A binder for this site on a bacterial ACT domain-containing protein faces a mixed chemical problem. Loops, a short strand and a helix place arginines, which are charged and usually well hydrated, beside leucines, prolines and polar main-chain groups. A small helical protein has to cover greasy surface without leaving polar atoms buried and unpaired. All the structures and outcomes described here come from a model's predictions, and none from experiment.

The target sequence is: MSKEYLVVTAVGPDKVSTVEIIADVATGHQANIEESRMARLGGEFAVIMMLSIPDEKLQPLSEALQFLQEKGLTITAKRTDLSRADEFRGYIPYEIKVLGADHEGIVYKVSRYLAAEGINVEEMETRVTPAPNTGTPLFSMWAMVQAPPKRTLSQLRRKLADLGETIDVDIEVKLPQS

The starting minibinder, 64 residues long, is: MSDEEILKRAREFIKKFKSMSEEEQEKTLEEGDPRELYGAEYYKETKDEELAIEFYIKGLKAAD

The model cannot place this starting design on the target with confidence. Each trial makes one or more replacements in the parent sequence, the best design so far, and is compared with it.

Trial 1 makes F13Y/E41D/D64Q, and the modelled interface improves. A definite pose appears. Asp41, in the binder's third helix, lies against the target's Leu153 and Leu175, and the backbone of the terminal Gln64 hydrogen-bonds to the target's Arg89. Tyr13, in the first helix, has no lasting contact. A shorter acid at 41 may fit more easily beside the leucines, but this trial cannot apportion the credit. The variant becomes the parent sequence.

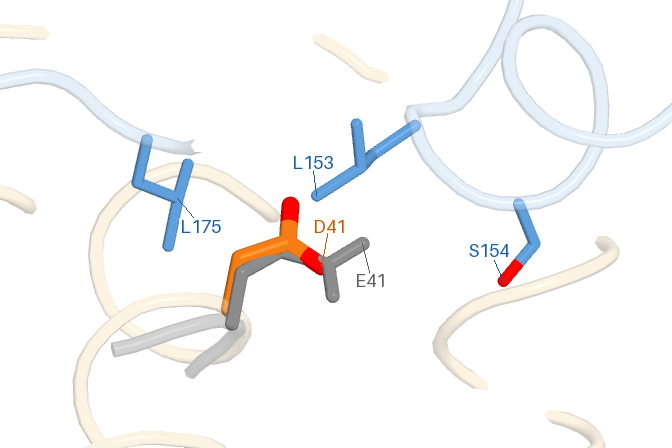
E41D with the target's Leu153, Ser154 and Leu175; in the close-ups the old side chain is gray, the new one orange and the target's residues blue. Only one of the repeated predictions is pictured each time, with dashes for its possible hydrogen bonds; some don't hold up in repeat predictions, and the text doesn't count them.

Trial 2 tries Q64D, and predicted affinity is essentially unchanged. Aspartate makes the same backbone hydrogen bond to the target's Arg89, a bond that needs no particular side chain. Since this undoes one of the first replacements, the earlier gain probably comes from F13Y, E41D or both. Gln64 stays.

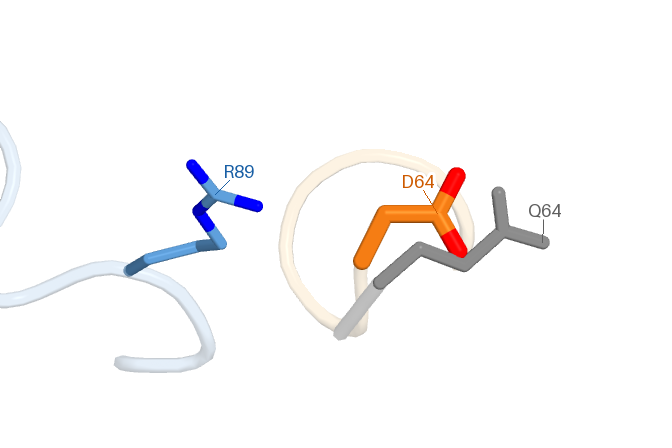
Q64D beside the target's Arg89.

Trial 3 combines E30Q/P34A/E45A, and the modelled interaction gets much weaker. In the parent sequence, Glu30 of the second helix forms a salt bridge with the target's Arg158, and its backbone hydrogen-bonds to Thr152 and Gln155. The binder's Pro34 rests on the target's Pro149, Arg151 and Thr152, while its Glu45 pairs with Arg157 and touches Leu175. The variant has no reliable pose. Removing the charges and the proline ring together leaves the cause open.

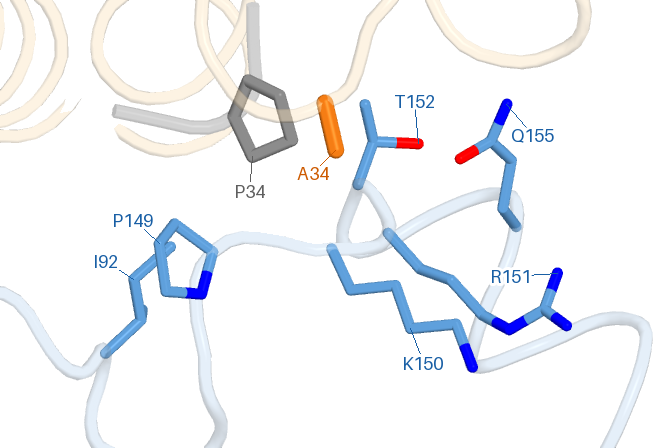
P34A with the target's Ile92, Pro149, Lys150, Arg151, Thr152 and Gln155.

Trial 4, E45L alone, is expected to reduce affinity sharply. Leucine could in principle pack against the target's Leu175 as glutamate does, but it cannot form the salt bridge with Arg157. The model no longer settles on a pose, which suggests that charge matters at this third-helix position.

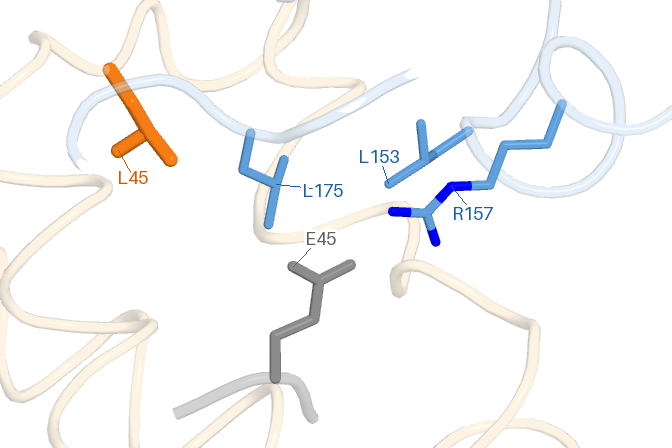
E45L laid onto the parent's pose, with the target's Leu153, Arg157 and Leu175.

With E30D in trial 5, the modelled interaction holds about level. Aspartate is one carbon shorter, yet keeps the salt bridge with the target's Arg158 and the backbone bonds to Thr152 and Gln155. The binder's Lys58 also gains a hydrogen bond to the main chain of the target's Ser178, without clear benefit. Either acid appears to serve, and the parent sequence stands.

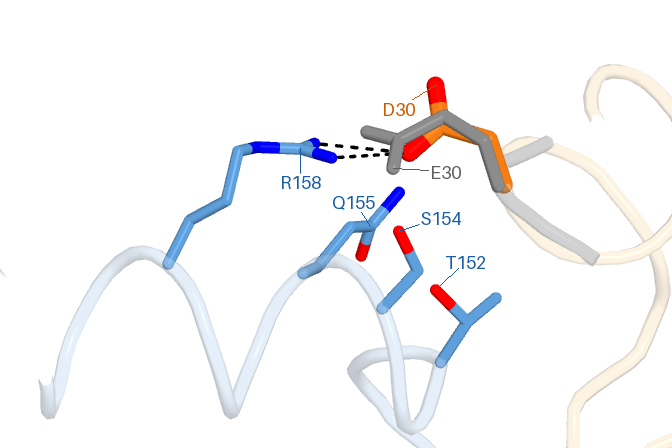
E30D with the target's Thr152, Ser154, Gln155 and Arg158.

Trial 6 pairs L37H/E45L, and the design is far less likely to bind, by the model. The binder's Leu37 packs against the target's Thr152 in the parent sequence, whereas the variant cannot be placed reliably. E45L is damaging enough alone, so little can be learned about histidine at 37, except that it offers no rescue.

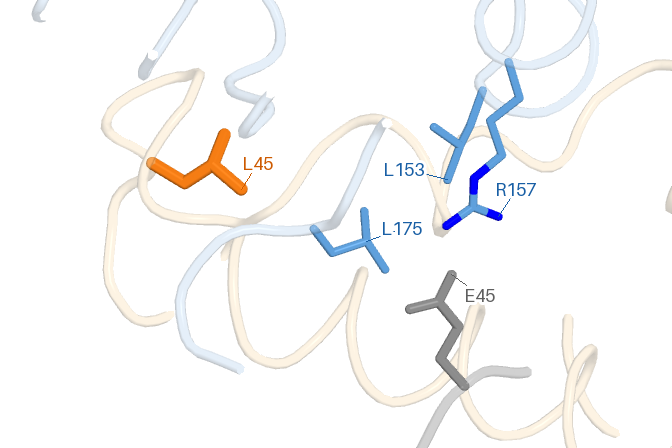
E45L laid onto the parent's pose, near the target's Leu153, Arg157 and Leu175.

In trial 7, L29A/D41G/F55Y makes the modelled interface deteriorate badly. The parent's Leu29 hydrogen-bonds through its backbone to the target's Thr152, Asp41 covers the target's Leu153 and Leu175, and Phe55, in the fourth helix, has no persistent contact. The pose becomes uncertain. Glycine removes a packing side chain and tends to loosen helices, though either of the other replacements could share the blame.

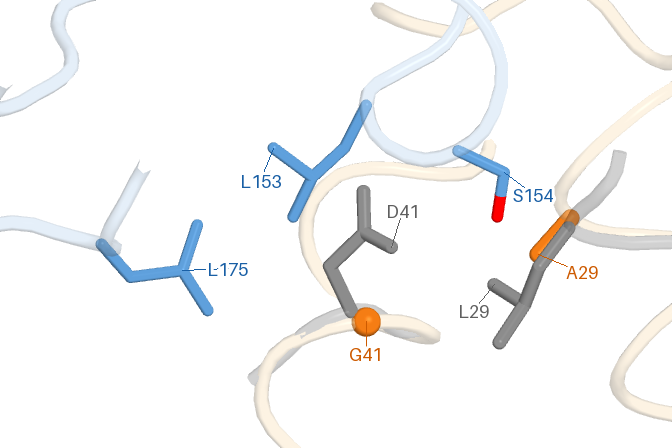
D41G and L29A laid onto the parent's pose, with the target's Leu153, Ser154 and Leu175.

Trial 8 introduces L29I/E30K/R35K, and predicted affinity is far lower. Lysine at 30 would face the target's Arg158 with a like charge, turning attraction into probable repulsion. The other replacements alter Leu29, with its backbone bond to the target's Thr152, and Arg35, which leans on the target's Pro149. No convincing pose remains, and the effects cannot be separated here.

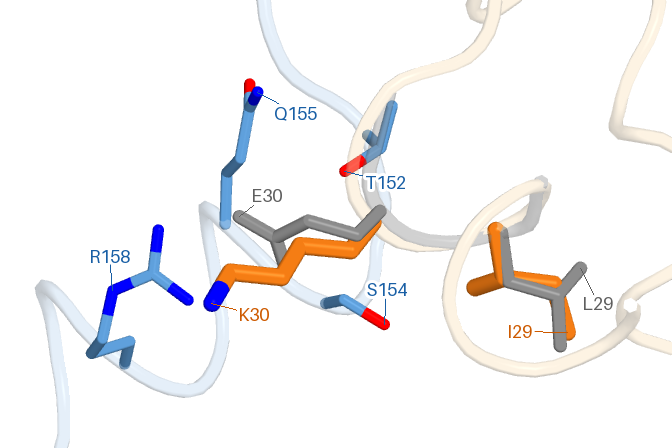
E30K and L29I laid onto the parent's pose, with the target's Thr152, Ser154, Gln155 and Arg158.

Trial 9 isolates L29I, and the modelled interaction gets weaker. The pose is again unreliable, although the bond from the binder's Leu29 to the target's Thr152 uses only its backbone. Isoleucine branches close to the main chain and may disturb the helix that presents this bond. The loss is smaller than in trial 8, implying that E30K, R35K or both add harm there.

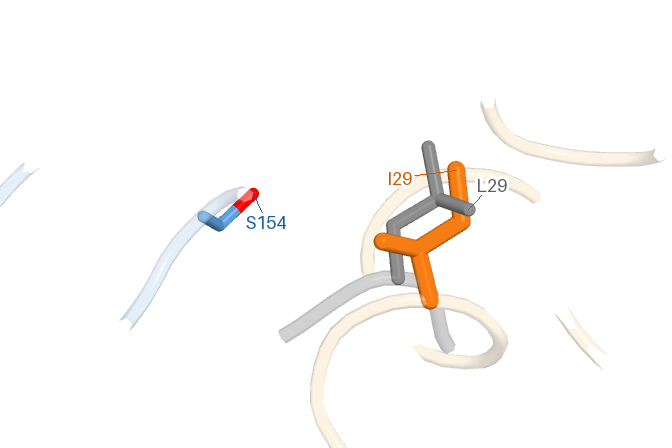
L29I near the target's Ser154.

After F55L in trial 10, the design is less likely to bind, by the model. The binder's Phe55 makes no steady contact with the target, so contacts do not explain why the pose loses definition. The aromatic ring may support the binder's own fold.

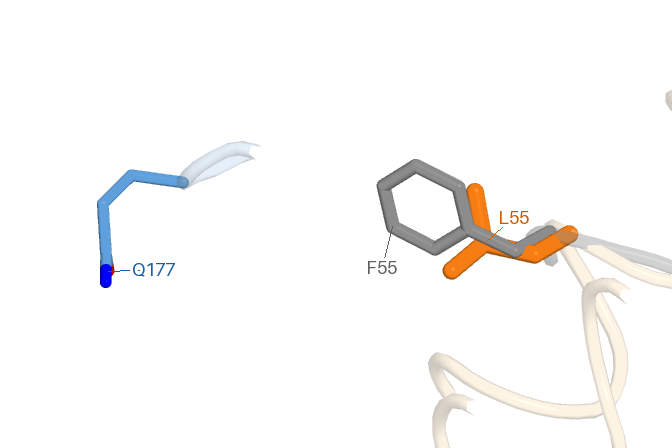
F55L near the target's Gln177.

Trial 11 makes L37Q/D41S/Y42R, which is expected to reduce affinity. The parent's Tyr42 packs against the target's Leu175 and hydrogen-bonds to the backbone of Pro176, a double role that suits a flat ring with a hydroxyl tip. Flexible, charged arginine may reproduce it poorly. But the binder's packing on Thr152 through Leu37, and on the leucines through Asp41, is also altered, so the uncertain pose has no single identifiable cause.

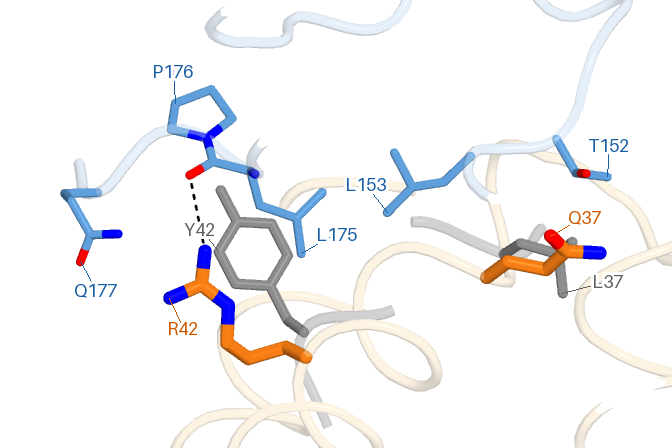
Y42R and L37Q with the target's Thr152, Leu153, Leu175, Pro176 and Gln177.

Trial 12 tests P34N, and the modelled interface deteriorates severely. The binder's Pro34, early in the third helix, fits against the target's Pro149, Arg151 and Thr152; with asparagine, no dependable pose is found. Proline probably supplies both a compact nonpolar surface and a rigid backbone, which would also fit the loss in trial 3.

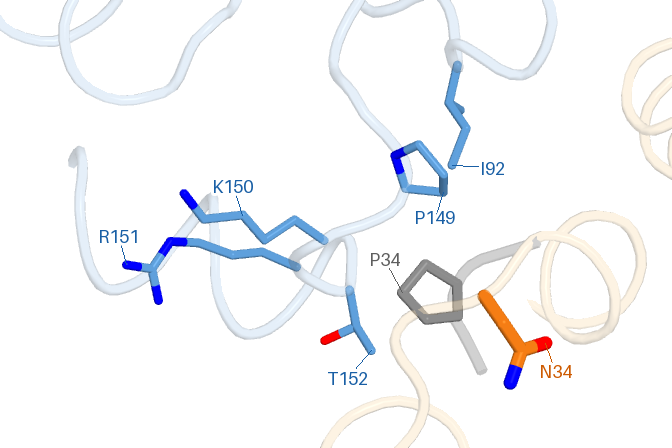
P34N laid onto the parent's pose, with the target's Ile92, Pro149, Lys150, Arg151 and Thr152.

With G59Q in trial 13, predicted affinity is higher. Glycine in the binder's fourth helix has no stable contact, while glutamine grazes the target's Gly90, Tyr91, Ile92 and Pro93. The binder's Phe55 now packs on the target's Pro176, but hydrogen bonds from its Tyr38, Tyr42 and Ala62 to the target's main chain disappear. This mixed exchange does not clearly explain the gain; glutamine may also steady the helix. G59Q is carried forward.

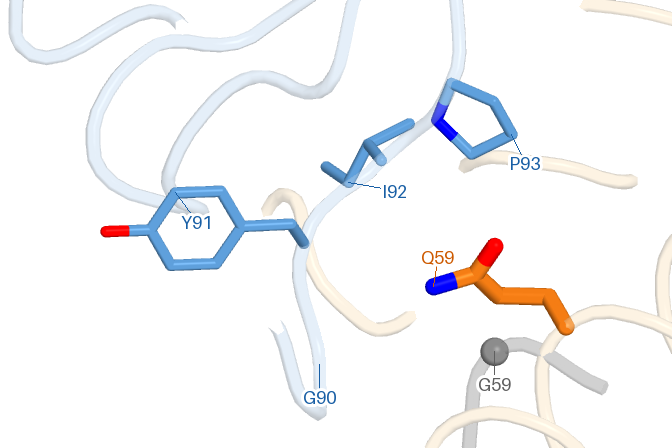
G59Q with the target's Gly90, Tyr91, Ile92 and Pro93.

Trial 14 applies E30D/L37T, and the modelled interaction gets stronger. Asp30 retains glutamate's links to the target's Thr152, Ser154, Gln155 and Arg158, while the smaller Thr37 only brushes Thr152, where leucine packed. The binder's Tyr38 and Tyr42 regain their bonds to the backbones of the target's Pro93 and Pro176, and Phe55 leaves Pro176. E30D was neutral in an earlier parent, so threonine may let the helix settle better, but it is never tested alone. Both replacements are kept.

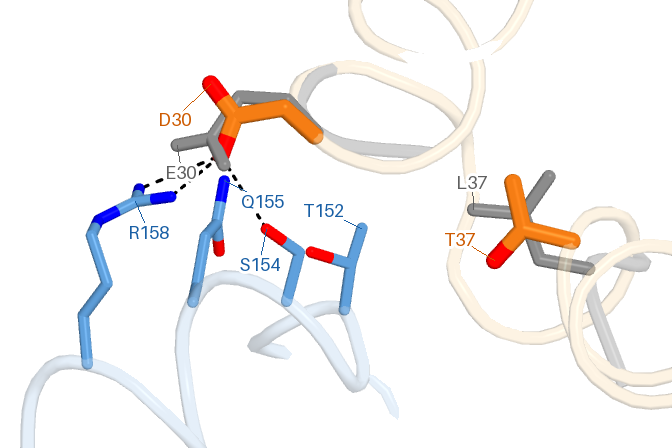
E30D and L37T with the target's Thr152, Ser154, Gln155 and Arg158.

For E45W in trial 15, predicted affinity is much lower. Tryptophan offers ample surface for the target's Leu175 but no negative charge for Arg157, and the model loses confidence in the pose. Alongside the leucine result, this points to the missing salt bridge, with bulk a possible further cost.

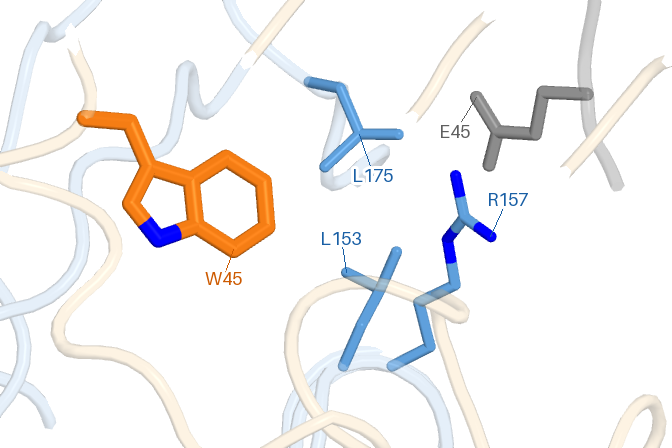
E45W laid onto the parent's pose, with the target's Leu153, Arg157 and Leu175.

Trial 16, Q64V, leaves the modelled interface much as it is. Valine keeps the backbone bond to the target's Arg89, as aspartate did, so the binder's terminus seems indifferent among amide, acidic and nonpolar side chains. Gln64 is retained.

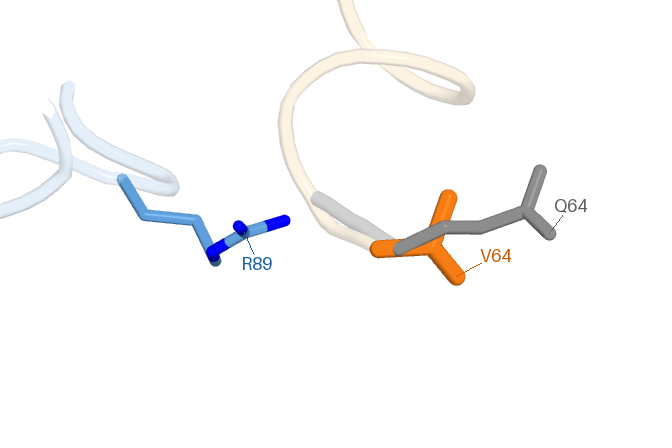
Q64V beside the target's Arg89.

Trial 17 makes A63T, which is expected to enhance affinity. At the end of the binder's fourth helix, alanine lightly touches the target's Arg89 and Gly90, and threonine only Gly90. The neighbouring Ala62, however, recovers its backbone-to-backbone hydrogen bond with Gly90. Threonine may act indirectly by adjusting the helix end, and it is kept.

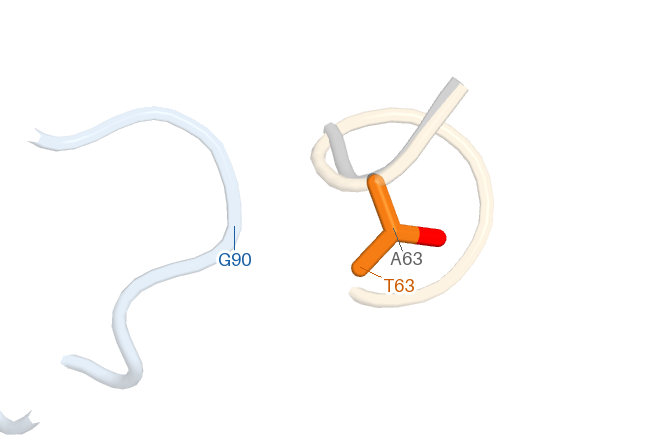
A63T beside the target's Gly90.

The best design overall carries F13Y/E30D/L37T/E41D/G59Q/A63T/D64Q. Its predicted affinity is far higher than at the start, and the model is confident of its interface.

Its sequence is: MSDEEILKRAREYIKKFKSMSEEEQEKTLDEGDPRETYGADYYKETKDEELAIEFYIKQLKATQ

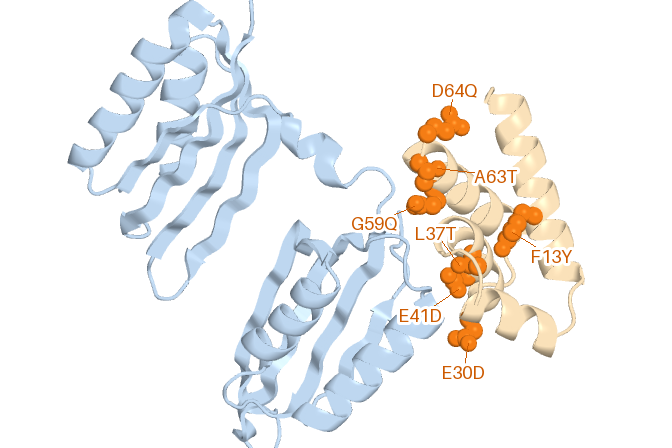
The final complex, with the target pale blue, the binder pale orange and side chains that differ from the start as orange spheres.

For this target, the predictions favor acids at binder positions 30 and 45, facing Arg158 and Arg157. They favor proline at 34 against the target's loop from Pro149 to Thr152, flanked by the binder's Arg35, and leucine over isoleucine at 29. In the best model, the binder's Tyr38 packs on Ile92, Pro93, Tyr94 and Leu175, its Tyr42 on Leu175, and both hydrogen-bond to the target's main chain. The short Asp41 covers the target's Leu153 and Leu175, although its contribution, like that of Thr37, is not isolated.

In the fourth helix, the model prefers Phe55, which ends up against the target's Ser178, along with Gln59 and Thr63. The binder's Gln59 side chain and Ala62 backbone both hydrogen-bond to the main chain of the target's Gly90, while position 64 tolerates varied side chains. The predictions argue against hydrophobic replacements at 45, giving up the proline at 34, swapping the ring at 55 for leucine and, less certainly, a positive charge at 30 or glycine at 41.